# A helical minibinder against a Bacteroidales acylphosphatase

The target is an acylphosphatase from unclassified Bacteroidales, a member of an enzyme family that hydrolyzes acyl phosphates.

Target sequence: MKENLEIIVSGRVQGVGYRYFAQLKASDHQISGFVRNLPSGEVMVVAEGEQPDLETFLDHLKNGPTRAVVSKVTVSRSPFTGNWTGFSVKY

The site comprises one face of a helix, the glycine-containing loop leading into it, a neighboring loop and nearby strand residues. The binder has 93 residues and meets this surface with three helices.

Starting binder: HRKSQERYRKIFEAELDEIVKELAPNLSEDVAADIAYALAPVAAVKQLLKESSDEEERRRLRRRFKHAVRMARDYIAKQGSPSAMALLEEVAR

Computed backbone of the complex, before any changes:
Amino acid sequence: MKENLEIIVSGRVQGVGYRYFAQLKASDHQISGFVRNLPSGEVMVVAEGEQPDLETFLDHLKNGPTRAVVSKVTVSRSPFTGNWTGFSVKY
Amino acid sequence: HRKSQERYRKIFEAELDEIVKELAPNLSEDVAADIAYALAPVAAVKQLLKESSDEEERRRLRRRFKHAVRMARDYIAKQGSPSAMALLEEVAR
């Protein structure tokens, strides 16, 4: 079963390579969608894929790259859309 | 194994700082950080190769090096940054 997740990552998560990290892990787990920095200092991730792959991907996002300090991850779930054919970094 | 991982992390952190400093005049800090995370593994594995005399370890490091270069090249090509691509070619040399 495929899902759509909207994910907000809070903490020391910008300027630490988080977007590249997210793209790398998404590619590893067949996740489509995108990642972008928010003006709030948070990182937003939209992710679509199979539910088991999404849970593994979420675990990676909770850890982040080595210089990140992830303090909070908020997840909103919705039906799969099929709107993306890969995972991109948006600016 | 543990000593090699600790050495890798030390080199990675130093290279990350150097690469960000090299890129910062031409890129925003956020973009420079993303690209530096792609490039630092290339530099770190290359340095470990210079330090290794064990052929099994060298074989593993060569595979890791090729993978790191491929990942960095793909990412940087999507960014369209000639300066970052030039740095990749320099580091990978």

All structures and effects described here are model predictions, untested by experiment. Each step alters the parent sequence, the best binder up to that point, and substitutions always refer to the binder.

## Helix 3 and the target's loops

The first step is H1N+A68L. Neither H1, at the binder's N terminus, nor A68, in helix 3, has a steady target contact. The paired mutation is predicted to boost affinity, and the variant becomes the parent sequence. N1 makes no lasting contact, but L68 reaches the target's L24. Along helix 3, R64 gains a salt bridge to the target's D28, H67 a hydrogen bond to its S27, and M71 contact with its Q23, while Y75 and Q79 lose packing against the target's Q23 and Y91, respectively. The larger hydrophobic side chain plausibly seats the helix better, although it is not tested alone.

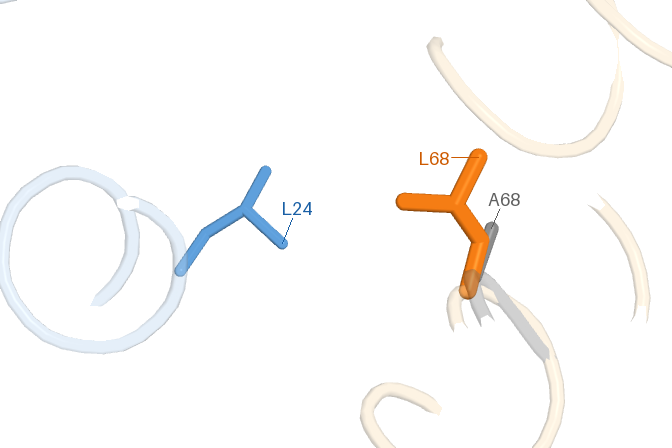
A68L beside the target's L24, with the old binder laid onto the new pose; the old side chain is gray, the new one orange and the target's residues blue. These views use one predicted model apiece and draw its polar contacts as dashes; the description keeps to bonds found in a majority of the models.

Next comes L16Y+Y37F. In helix 1, L16 rests against the target's R67. In helix 2, Y37 lies on the target's V16, G17, P65 and R67 and hydrogen-bonds to T66 and the R67 backbone. Against the parent sequence, the pair is predicted to leave binding about the same, and it is not kept. Y16 still meets R67, while F37, lacking a hydroxyl, settles on the target's Y20, F21 and P65. New nonpolar contact may offset the lost hydrogen bonds.

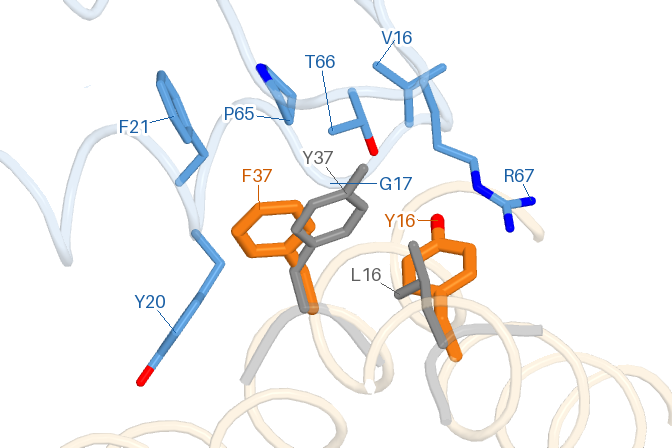
Y37F and L16Y with the target's V16, G17, Y20, F21, P65, T66 and R67.

M71L+A86R replaces a helix 3 methionine that lies across the target's Q23, L24 and S27, and a helix 4 alanine with no steady contact. For this binder, the pair is predicted to hinder binding severely and is discarded. No reliable bound arrangement emerges. Branched leucine may fit less well than flexible methionine, but arginine could also disturb the binder's own fold.

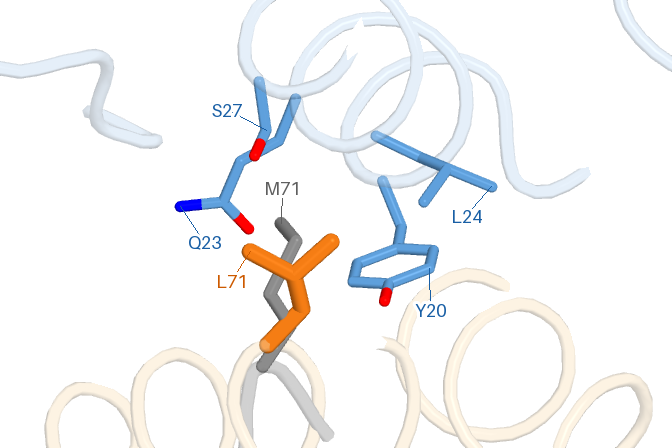
M71L with the target's Y20, Q23, L24 and S27.

## Polar contacts of helices 2 and 3

A33L+D34Y alters adjacent helix 2 residues. A33 sits against the target's G15 and V16, while D34 contacts its R19 and Y20 and forms a salt bridge with R19. The double mutation is expected to compromise affinity greatly and is dropped. The model cannot place the binder with confidence. Leucine probably crowds the loop, and tyrosine gives up the charge that complements R19; either could suffice.

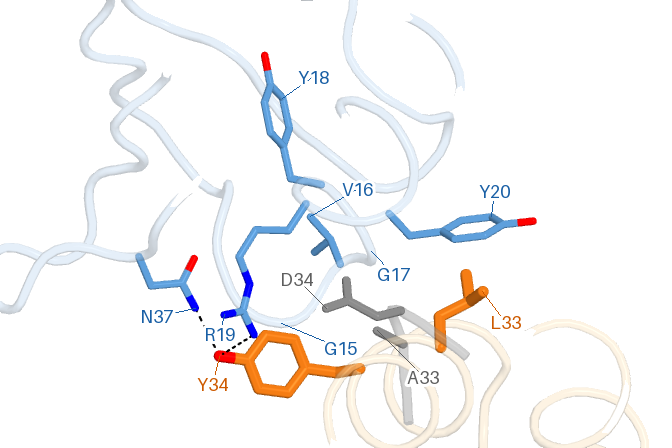
D34Y and A33L with the target's G15 to Y20 segment and N37.

In D30E+M71E, the helix 2 aspartate that hydrogen-bonds to the backbone of the target's G15 is lengthened, and the methionine on the target's Q23, L24 and S27 becomes acidic. The predicted result is a far poorer binder than the parent sequence, which stays in place. The docking becomes uncertain. An extra methylene may misplace the carboxylate at 30, and a charge beside the target's L24 is probably costly to desolvate.

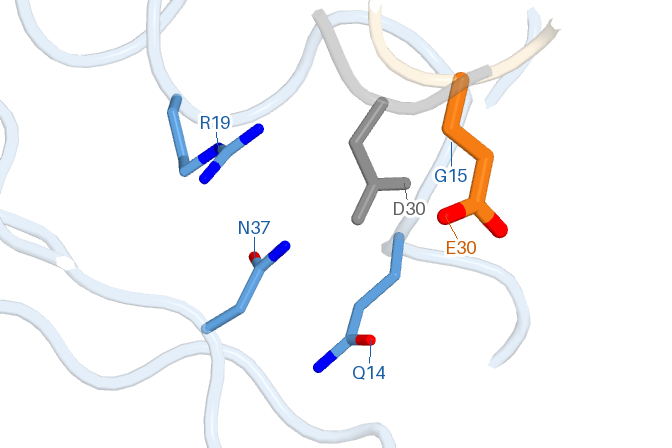
D30E, laid onto the earlier design's pose, with the target's Q14, G15, R19 and N37.

L68A+Y75E changes two helix 3 residues: L68, which touches the target's L24, and Y75, which in the parent sequence lies on the target's Y20 and V89 and hydrogen-bonds to its Y91. These substitutions are computed to hinder binding severely and are set aside. No dependable complex is found, plausibly because both remove nonpolar surface from the same helix.

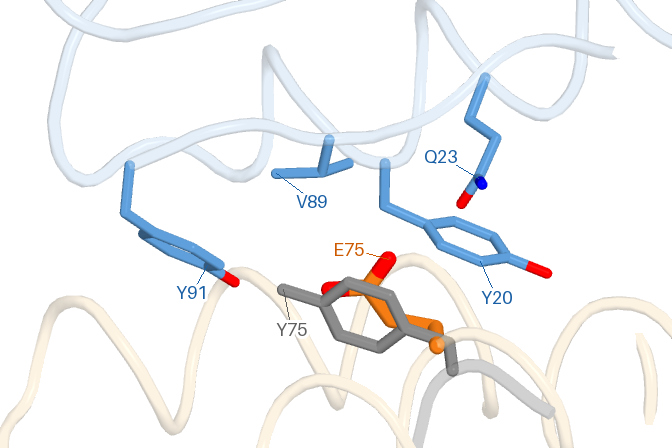
Y75E, laid onto the earlier design's pose, with the target's Y20, Q23, V89 and Y91.

## The aromatic positions and their surroundings

Y37F+Y75F removes two hydroxyls. Y37 hydrogen-bonds to the target's T66 and R67 backbone, and Y75 to its Y91. The mutation pair is predicted to boost affinity and enters the parent sequence. Those hydrogen bonds disappear, yet F37 keeps its packing on the target's V16, G17, P65 and R67, and F75 on its Y20 and V89. The rings appear to matter more than the hydroxyls, whose bonds may not repay the cost of leaving water.

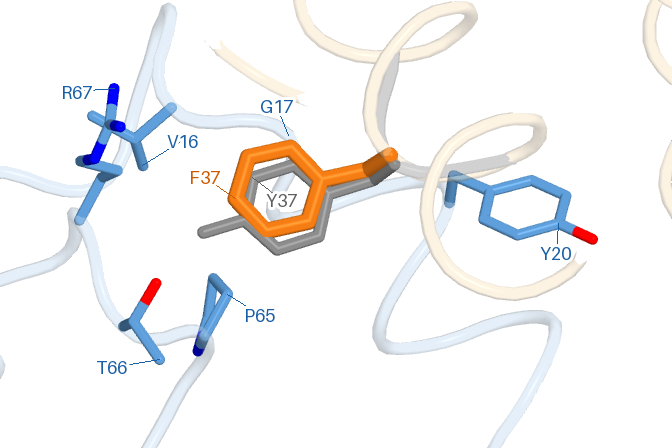
Y37F with the target's V16, G17, Y20, P65, T66 and R67.

E22R+L23V reverses a charge and shortens a side chain in helix 1, where neither residue steadily touches the target. The pair is predicted to give a better binder than the parent sequence and is carried forward. R22 and V23 also lack steady contacts, so the interface does not explain the gain. An effect on the binder's own helix packing is possible.

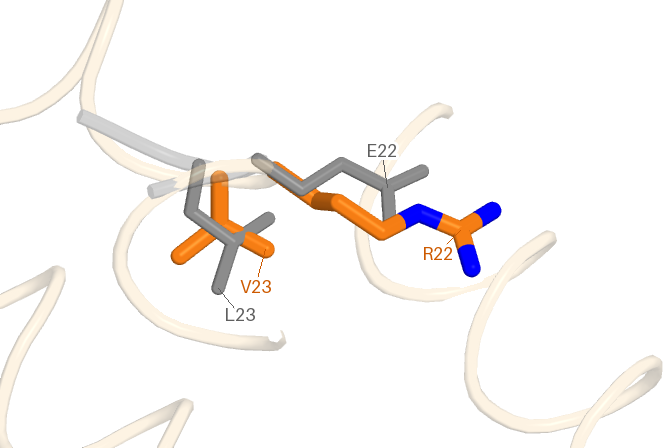
E22R and L23V, with no target residue near enough to be drawn.

The following step, L16M+A38S, replaces the leucine against the target's R67 and the helix 2 alanine against its Y20. In the model, this hinders binding, and the parent sequence is retained. Both new residues keep those partners, but the binder's F37 slides from the target's V16 and R67 toward its Y20 and F21. A polar serine beside an aromatic ring, or a more mobile residue at 16, may unsettle the packing.

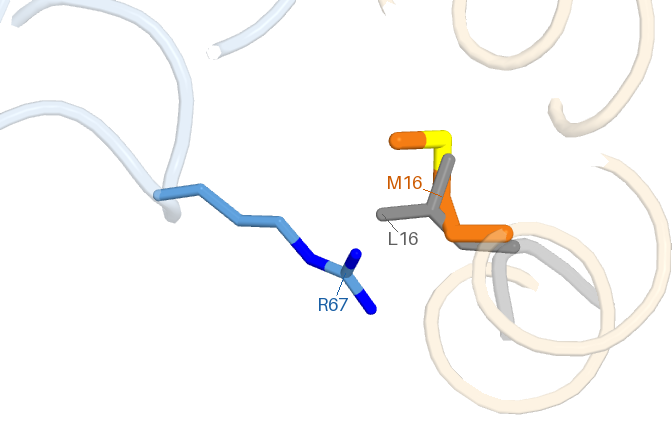
L16M with the target's R67.

N26S+F75Y changes a binder loop residue with no steady contact and restores the hydroxyl on the ring facing the target's Y20 and V89. The combination is predicted to compromise affinity and is not adopted. S26 makes no lasting contact, and Y75 packs as phenylalanine does without recovering the hydrogen bond to the target's Y91. An unpaired hydroxyl could account for the loss.

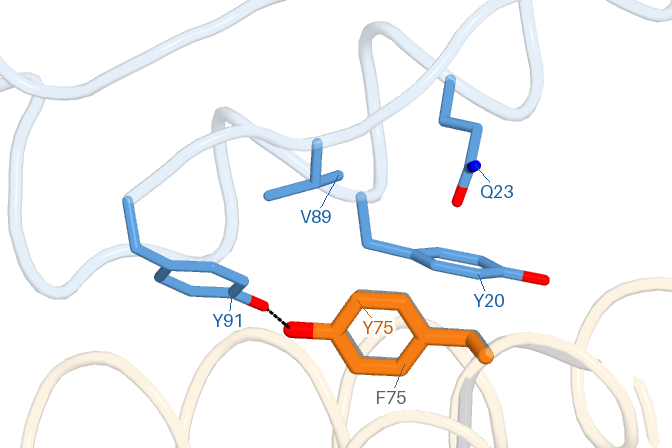
F75Y with the target's Y20, Q23, V89 and Y91.

S4T+F75Y makes the same change on the target's Y20 and V89, now alongside a helix 1 position with no steady contact. The variant is predicted to be a poorer binder than the parent sequence and is also dropped. T4 stays out of the interface, and Y75 again gains no hydrogen bond. Two losses with different noncontacting partners point to the tyrosine as the likely cause.

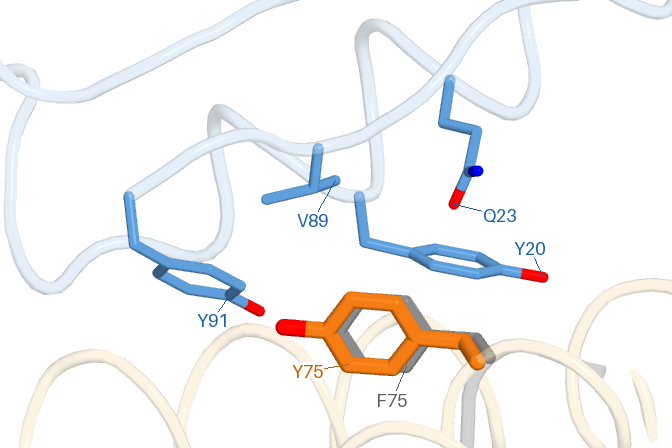
F75Y, from the S4T+F75Y variant, with the target's Y20, Q23, V89 and Y91.

## Helix 2 and its neighbors

F37L+A38K exchanges the ring on the target's V16, G17, P65 and R67 for leucine, and the alanine against its Y20 for lysine. For this binder, the pair is expected to hinder binding greatly and is rejected. The binder has no well-defined placement. Leucine probably covers less of the loops, while a long, charged lysine may find little room beside the target's Y20.

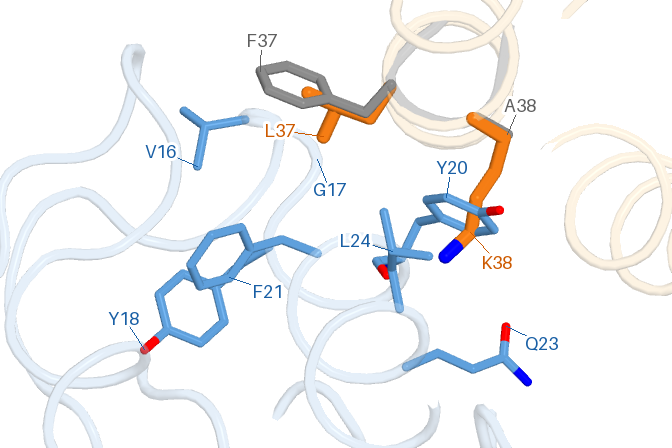
F37L and A38K, laid onto the earlier design's pose, with target residues including V16, G17, Y20 and F21.

D30H+L68Y replaces an aspartate that now hydrogen-bonds to both the target's G15 backbone and its N37, and the leucine on its L24. The double mutation is predicted to compromise affinity severely and is not kept. H30 touches the target's Q14 and G15 but makes neither hydrogen bond. Y68 still meets L24, yet the binder's R64 loses its salt bridge to the target's D28, and D34 its packing on the target's Y20. The bulkier residues may displace both helices.

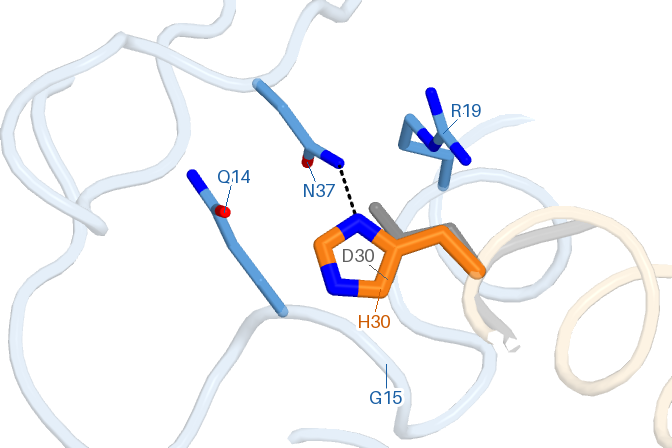
D30H with the target's Q14, G15, R19 and N37.

F12L+E29I concerns the rim, where F12 in helix 1 grazes the target's T66 and E29, in the loop before helix 2, grazes its G15. The predicted binder is far poorer than the parent sequence, which stands. No trustworthy complex is obtained. Such marginal contacts do not explain so large a loss; these residues may instead support the binder's shape.

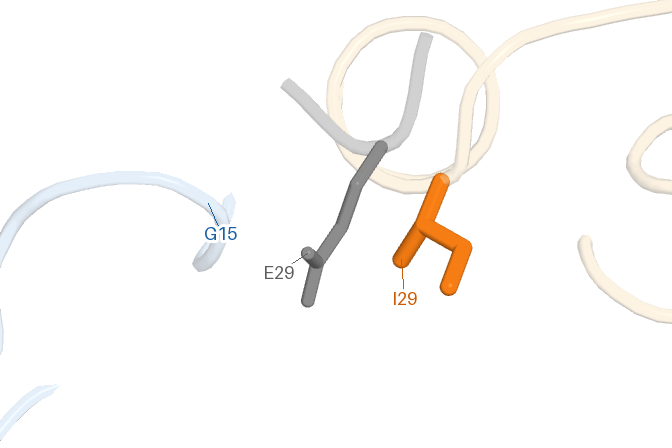
E29I, laid onto the earlier design's pose, with the target's G15.

F37Y+M71L returns a hydroxyl to the ring on the target's V16, G17, P65 and R67, and replaces the methionine on its Q23, L24 and S27. The pair is computed to hinder binding and is set aside. Y37 hydrogen-bonds to the backbone of the target's T66 and R67, while L71 touches its Y20 and L24 but no longer Q23 or S27. The added bonds apparently fail to outweigh the altered packing. Since L71 permits a defined complex here, A86R may have contributed to the earlier, larger loss.

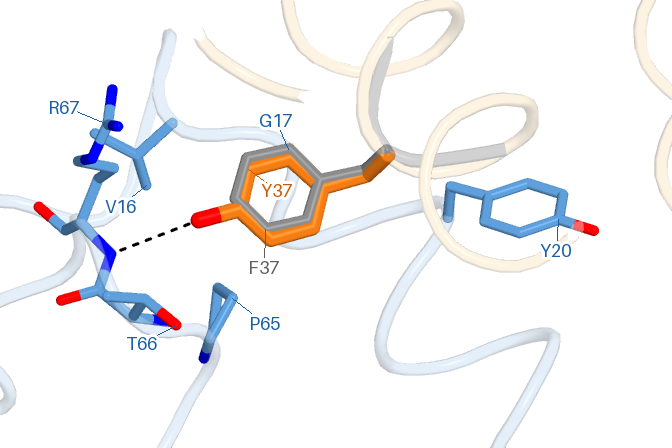
F37Y with the target's V16, G17, Y20, P65, T66 and R67.

D30F+F75L replaces the aspartate bonded to the target's G15 and N37 and the ring on its Y20 and V89. The paired mutation is predicted to compromise affinity greatly and is discarded. The model finds no convincing bound position. Phenylalanine cannot make the aspartate's hydrogen bonds, and leucine probably offers the target's Y20 too little surface.

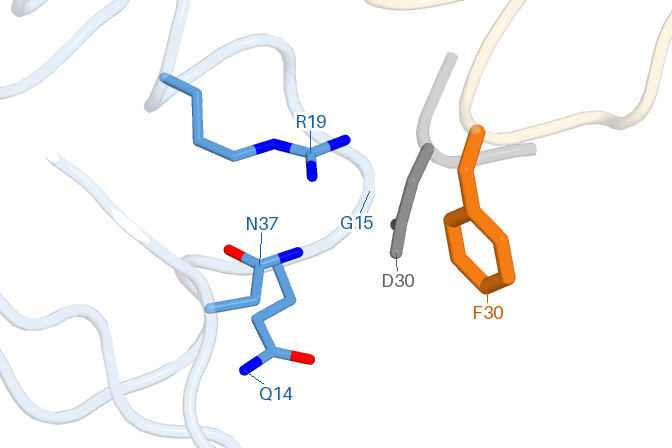
D30F, laid onto the earlier design's pose, with the target's Q14, G15, R19 and N37.

## The interface as a whole

The best design carries H1N+E22R+L23V+Y37F+A68L+Y75F. It is predicted to bind far better than the starting binder, with a confidently modelled interface.

Final binder: NRKSQERYRKIFEAELDEIVKRVAPNLSEDVAADIAFALAPVAAVKQLLKESSDEEERRRLRRRFKHLVRMARDFIAKQGSPSAMALLEEVAR

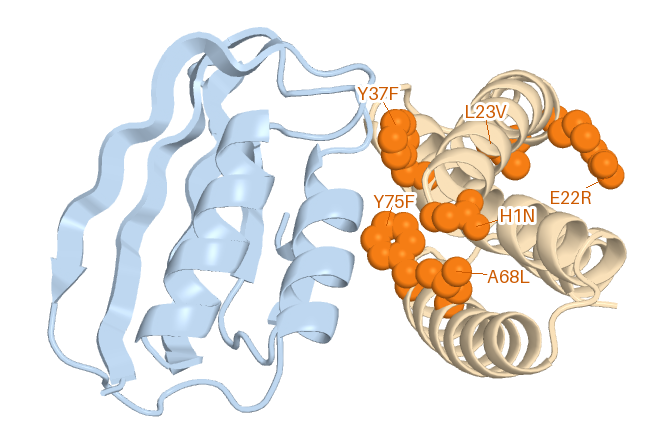
The final complex, with the target pale blue, the binder pale orange and the side chains that differ from the start as orange spheres.

The predictions favor a nonpolar center on the binder: phenylalanine at 37 against the target's V16, G17, P65 and R67, phenylalanine at 75 against its Y20 and V89, and leucine at 68 and methionine at 71 around its L24. Alanines at 33 and 38 suit the close approach to the target's G15, V16 and Y20.

Around this center, the favored binder supplies matched polar groups. D30 bonds to the target's G15 and N37, and D34 pairs with its R19. E13 and D17 pair with the target's R67, and R64 with its D28, although these three binder positions are never varied.

Because substitutions come in pairs, individual preferences remain inferences. The predictions disfavor lengthening or enlarging D30, adding bulk at 33 and 34, placing charges at 38, 71 or 75, replacing either ring with leucine, and restoring the hydroxyl at 75. They also counsel care with rim residues such as the binder's F12 and E29, which may matter more than their contacts suggest.